Designing a minibinder for the ubiquitin-like protein NEDD8

NEDD8, the target: MACLVQGRCLFLQTLTGKEIEIDIEPTDKVERIKERVEEKEGIPPQQQRLIYSGKQMNDEKTAADYKIQGGSVLHLVLALRGGGLR

Starting binder: SNAEITREYGESFYELSGGSEELTRRFRHNIRRLLARGRDSADRILAAFLSVAHDFRNDERFLRRLVNVLEDAIDRGLSPAEIIAAIERLARAN

The predicted pose of the binder on its target:
């Protein structure tokens, strides 16, 4: 397993425990991370929710804003059909 | 650490619950129960729980039902997948 110089390797776990490895830069917005997940798994970003350190991540923030480091584990949760069901 | 996980998820839930001390205390108790079963599975369950709680933020009635579902699933010894399914089933019904 190789990480790019200047980049960090990110692990995303689905709720079933599947692990997805993503290379990211600290300046990458969360929306970009979701795009890379789409490239690997075919899941549209609009259906993705990323949870890190007990918080749901905001698309407009960056990896650095959440203090994500090399080897960090994010949890990928798929949005329910129809968005928020309230 | 288990204490950090409990604090972080508990703080997030407190905010989502509109500041409910009672529901947060119950949630933290159940976080500790999940962690005792295994940290990795607890993290996945808690991520699913938090995603649903976020969708129903400030809805104390629903969040109470959500905590009840989590607590009952743990009491019954359900697997992580079964607990997650129960949480998601409640969200779809509301």
């Amino acid at each position: 397993m190789a990480c790019l110089v200047q980049g960090r390797c990110l692990f995303l776990q689905t709720l079933t425990g599947k692990e997805i490895e993503i290379d990211i830069e600290p300046t990458d917005k969360v929306e970009r991370i979701k795009e890379r997940v789409e490239e690997k798994e075919g899941i549209p970003p609009q259906q993705q929710r990323l949870i890190y350190s007990g918080k749901q991540m905001n698309d407009e923030k960056t990896a650095a804003d959440y203090k994500i480091q090399g080897g960090s584990v994010l949890h990928l949760v798929l949005a329910l059909r129809g968005g928020g069901l309230r | 650490s288990n204490a950090e996980i409990t604090r972080e998820y508990g703080e997030s839930f407190y905010e989502l619950s509109g500041g409910s001390e009672e529901l947060t205390r119950r949630f933290r108790h159940n976080i500790r129960r999940l962690l005792a079963r295994g940290r990795d599975s607890a993290d996945r369950i808690l991520a699913a729980f938090l995603s649903v709680a976020h969708d129903f933020r400030n809805d104390e009635r629903f969040l109470r039902r959500l905590v009840n579902v989590l607590e009952d699933a743990i009491d019954r010894g359900l697997s992580p997948a079964e607990i997650i399914a129960a949480i998601e089933r409640l969200a779809r019904a509301n």

All structures and outcomes here are computed predictions, and none comes from an experiment.

1. What happens when the starting binder, the first parent sequence, takes the loop mutations R57D and D59N? Result: The model finds binding about as likely as before. Both original residues only graze the target's R86, and neither replacement holds a contact, so these side chains appear to matter little. The parent sequence stays.

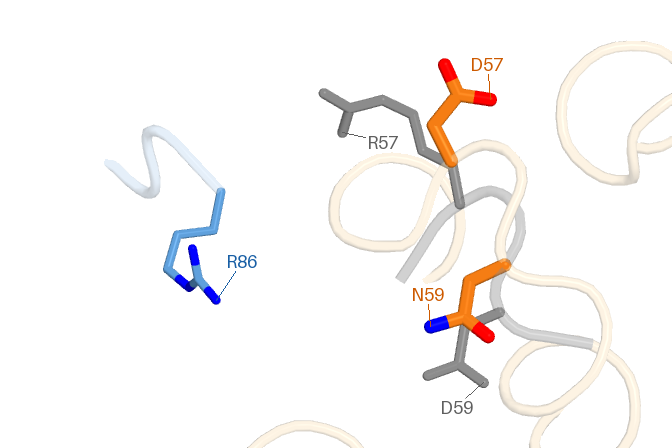
R57D and D59N near the target's R86, with old side chains gray, new ones orange and target residues blue. In every panel, a dashed line is a polar contact in that particular model; only those that persist from model to model count as bonds in the text.

2. How does a variant with D59N, I84V and N94Y compare? Result: It is less likely to bind, by the model, and is dropped. In the parent sequence, I84 on helix 5 rests against the target's L15, while the two loop residues merely brush its R86. A shorter valine might loosen that hydrophobic contact, but the variant cannot be placed reliably enough to tell.

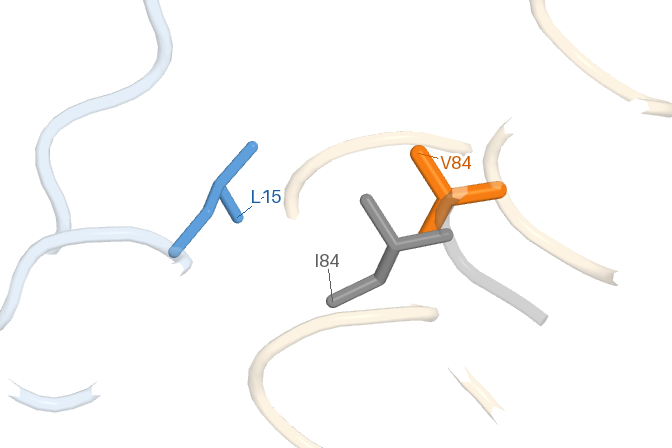
I84V beside the target's L15.

3. What do the two leucines of E8L and N94L do? Result: They lower the predicted chance of binding and are not kept. The binder's E8, on helix 1, lies against the target's S53, a polar loop residue that may suit glutamate better than leucine. The new contacts are uncertain.

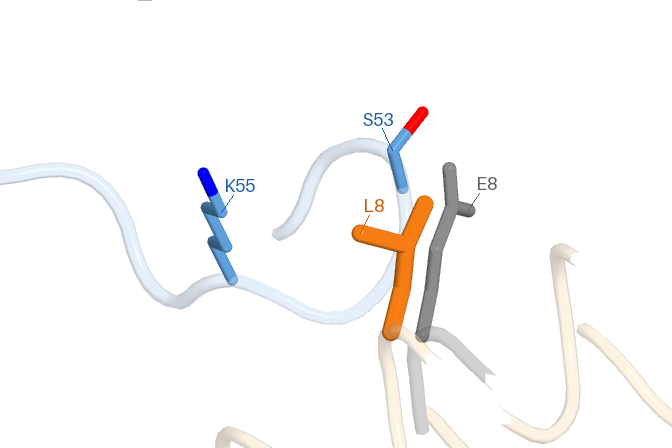
E8L with the target's S53 and K55.

4. What follows from F56D on helix 3, together with D59Y? Result: Binding becomes much less likely in the model, so the parent sequence stands. The binder's F56 leans on the target's R86. Aspartate could pair with arginine but lacks the ring's broad surface, a possible cost that the uncertain structure cannot confirm.

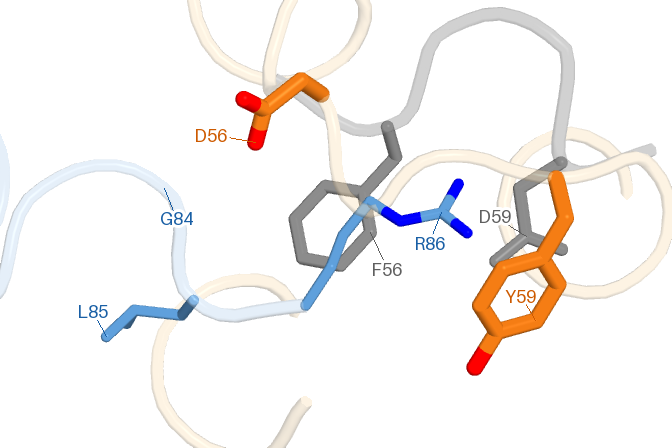
F56D and D59Y, overlaid on the parent's pose, near the target's G84, L85 and R86.

5. Suppose E8L comes with F56L and N94G instead: what changes? Result: The model rates this variant less likely to bind, and it is set aside without a clear binding mode. It alters the side chains that meet the target's S53 and R86 at once, so no single mutation can be blamed.

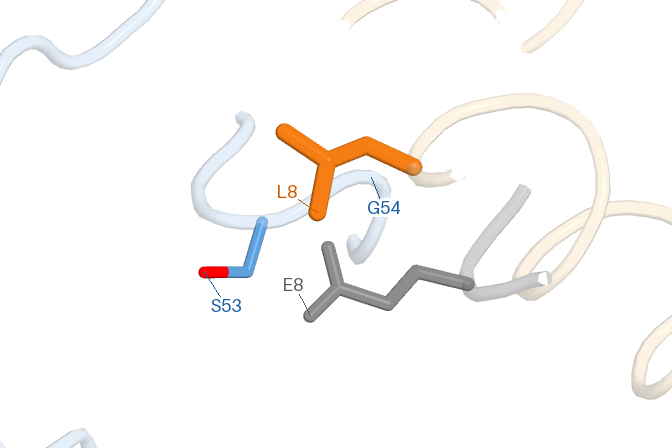
E8L next to the target's S53 and G54.

6. How does the binder respond to Y9E and D59R? Result: Its predicted chance of binding falls sharply, and both are discarded. Y9, on helix 1, covers the target's G54. Glycine leaves its backbone accessible to a flat ring, and charged glutamate may be a poor substitute, though its placement is unresolved.

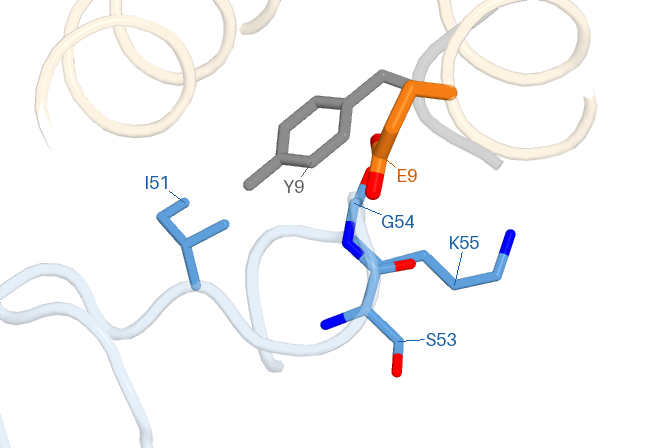
Y9E, superimposed on the parent's pose, with the target's I51, S53, G54 and K55.

7. What is the effect of A47L and F56Y, both on helix 3? Result: By the model, the variant is far less likely to bind, and it is rejected. The binder's small A47 sits against the target's strand residues I51 and H75. Leucine may crowd that spot, but no dependable structure emerges, and F56Y could contribute.

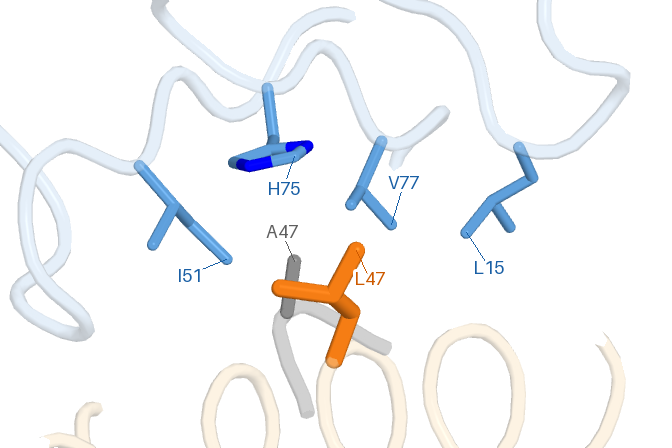
A47L among the target's L15, I51, H75 and V77.

8. What if the helix 1 neighbours change together, as E8Q and Y9K? Result: Binding is predicted to be much less likely, and neither is retained. The original pair meets the target's S53 and G54. The new arrangement is unclear, but as in variant 6, trading the ring for a charge is a plausible cause.

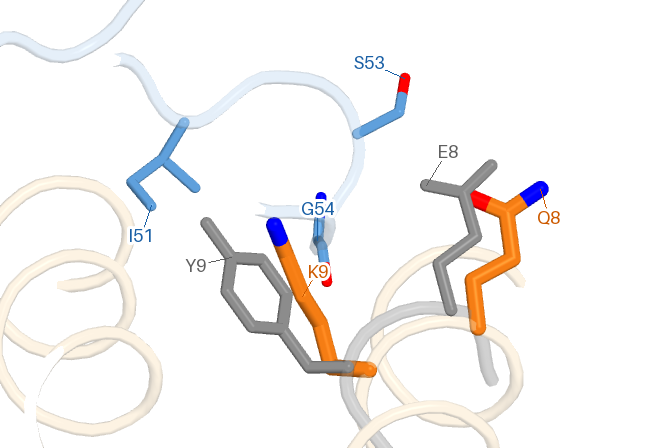
E8Q and Y9K, laid onto the parent's pose, by the target's I51, S53 and G54.

9. Does moving an aspartate along helix 3, through D43S and S51D, matter? Result: The model makes binding less likely, leaving the parent sequence in place. The binder's D43 touches the target's H75, while its S51 hydrogen-bonds to the target's R49 and contacts V77. The variant's pose is doubtful, but a charge beside that hydrophobic valine might outweigh any attraction to the arginine.

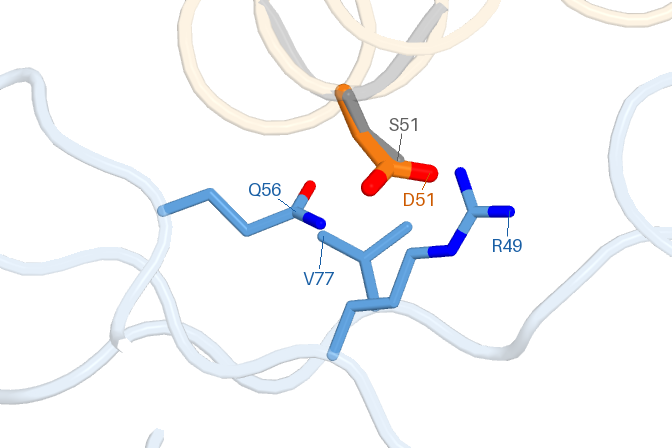
S51D, placed on the parent's pose, near the target's R49, Q56 and V77.

10. What comes of replacing two acidic residues, with D43L and E88Q? Result: This variant is much more likely to bind, by the model, and becomes the parent sequence. L43 keeps the contact with the target's H75, now through a nonpolar side chain. On helix 5, E88 hardly reaches the target's L15, whereas Q88 settles against its L80. Less charge near hydrophobic surface may explain the gain, though neither mutation is tested alone.

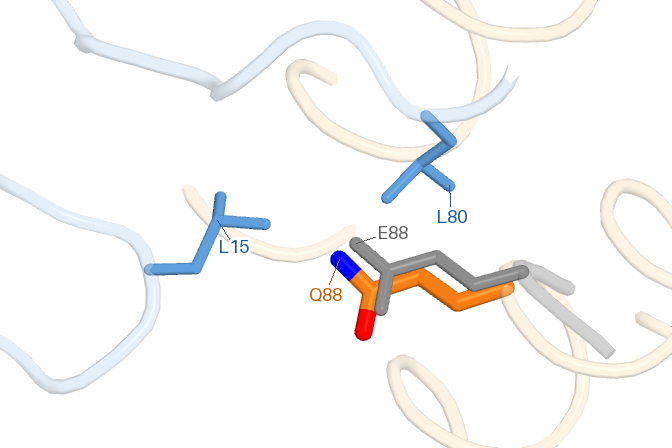
E88Q with the target's L15 and L80.

11. How do R44H and S51N fare on helix 3? Result: They make predicted binding far less likely and are dropped. In the parent sequence, R44 hydrogen-bonds to the target's Q13 and stretches across its L15 and G17, while S51 meets its V77. Histidine probably lacks that reach, and asparagine adds polar bulk, but neither can be located with confidence.

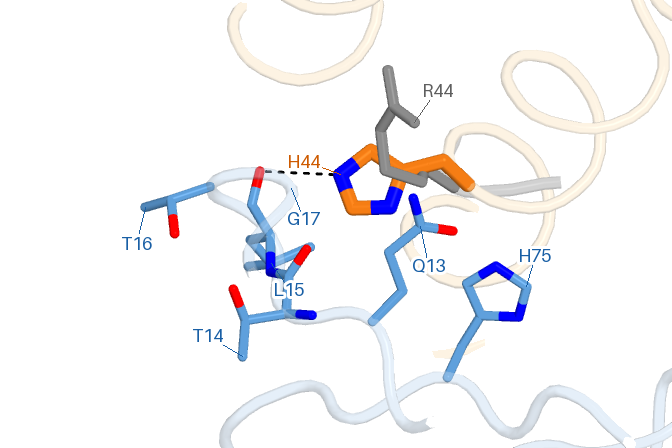
R44H near the target's Q13, L15, G17 and H75.

12. What about three aromatic mutations, L43Y, A47F and F56Y? Result: The modelled chance of binding drops steeply, and the parent sequence is unchanged. Binder positions 43 and 47 both face the target's H75, where two added rings may not fit. Without a trustworthy pose, crowding remains an inference.

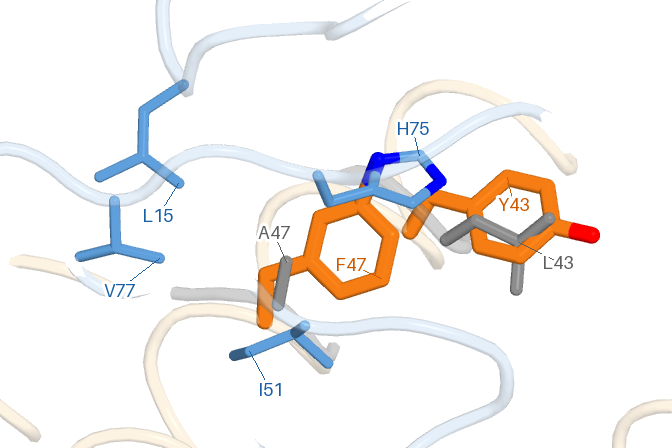
L43Y and A47F with the target's L15, I51, H75 and V77.

13. Where do A47K and R92M leave the binder? Result: It is much less likely to bind in the model, so neither carries forward. R92, on helix 5, only skims the target's L80, which makes A47K the stronger suspect. Its long, charged side chain would have to fit against the target's I51 and H75, and no convincing complex is found.

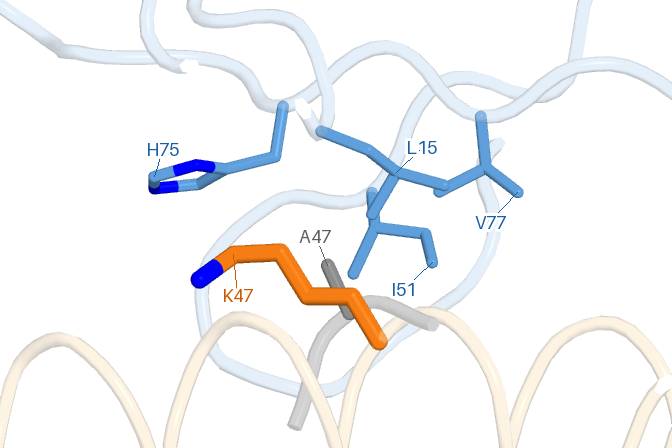
A47K facing the target's L15, I51, H75 and V77.

14. What do R39E, L50I and R57E do together? Result: They raise the predicted likelihood of binding, giving a new parent sequence. On helix 3, L50 contacts the target's G54, whereas I50 meets its I51, a more hydrophobic partner. Binder positions 39 and 57 hold no lasting contact before or after, though their charge reversals could still contribute.

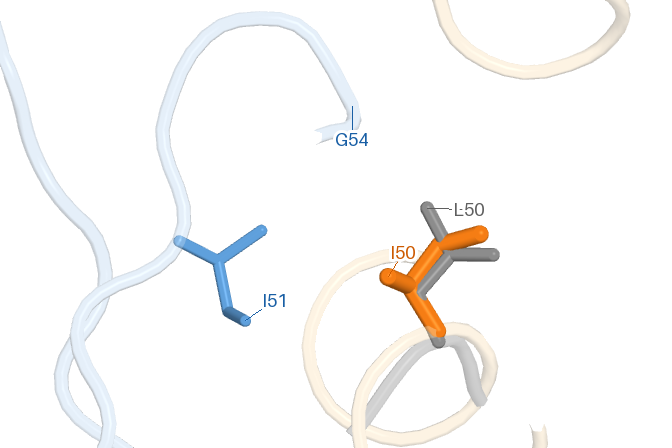
L50I beside the target's I51 and G54.

15. How does the pair I50S and Q88K compare? Result: The model judges binding far less likely, and the pair is discarded. S50 touches the target's G54 instead of its I51. Binder position 88 only grazes the target's L15 in both this parent sequence and the variant. Lost hydrophobic packing seems the likelier cause, despite a new hydrogen bond from the binder's D40 to the target's Q13.

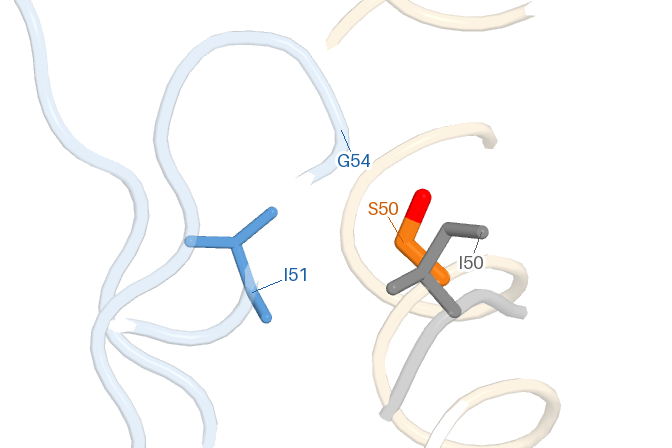
I50S with the target's I51 and G54.

16. What happens with A48L and S51V on helix 3? Result: The variant is more likely to bind, by the model, and takes over as parent sequence. L48 offers the target's L15 a larger side chain than alanine does. V51 gives up serine's hydrogen bonds to the target's R49 but packs against its R49, I51 and V77. The binder's D55 also loses its salt bridge to that arginine, so nonpolar packing apparently more than repays the polar losses.

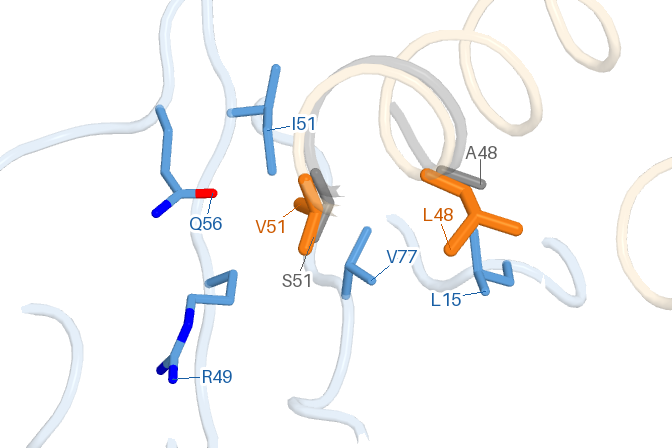
A48L and S51V among the target's L15, R49, I51 and V77.

17. What is the effect of trimming three side chains, with Y9F, L48V and H54S? Result: Predicted binding becomes less likely, and the parent sequence stays. F9 retains the target's I51 and G54, and V48 keeps its L15 while adding V77. However, S54 scarcely reaches the target's Q56, where histidine packs, and the binder's I84 loses the target's L15. Either loss could matter.

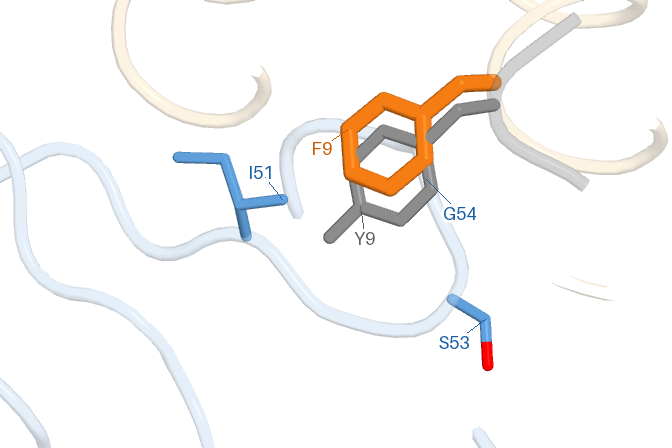
Y9F near the target's I51, S53 and G54.

18. What if S12Q on helix 1 accompanies A47L? Result: By the model, binding is much less likely, and neither is kept. S12 hydrogen-bonds to the backbone of the target's G54, whereas Q12 simply rests on its G54 and K55. L47 still meets the target's I51 and H75, but the binder's Y9 and L43 lose their respective contacts with them, suggesting that leucine displaces its neighbours.

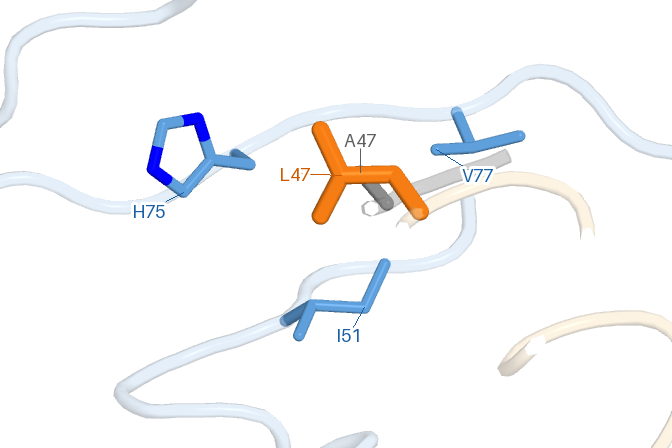
A47L against the target's I51, H75 and V77.

The best design is variant 16, which carries R39E, D43L, A48L, L50I, S51V, R57E and E88Q and is predicted to be far more likely to bind than the start.

Its sequence: SNAEITREYGESFYELSGGSEELTRRFRHNIRRLLARGEDSALRILALFIVVAHDFENDERFLRRLVNVLEDAIDRGLSPAEIIAAIQRLARAN

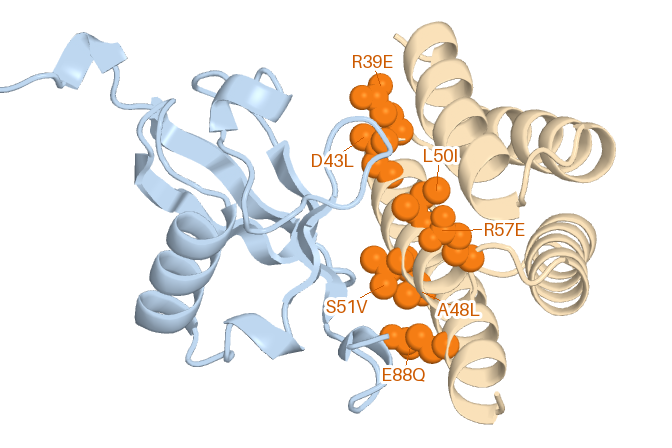
The final complex, with NEDD8 pale blue, the binder pale orange and side chains that differ from the start as orange spheres.

Against NEDD8, the predictions favor a largely nonpolar face on the binder's helix 3. The binder's L43 meets the target's H75, L48 joins I84 of helix 5 on the target's L15, and V51 covers the target's R49, I51 and V77. Isoleucine appears to suit binder position 50. Position 47 seems to need a small side chain, since every variant that enlarges its alanine fares much worse.

Around this core, the predictions favor an aromatic ring at binder position 9 and a small hydrogen-bonding residue at 12, both by the target's G54. They also favor a long arginine at 44, reaching the target's Q13 and L15, and histidine at 54 against its Q56. They argue against charge at binder positions 9, 47 and 51, serine at 50, and replacing F56. Because every variant combines mutations, each of these preferences is an inference.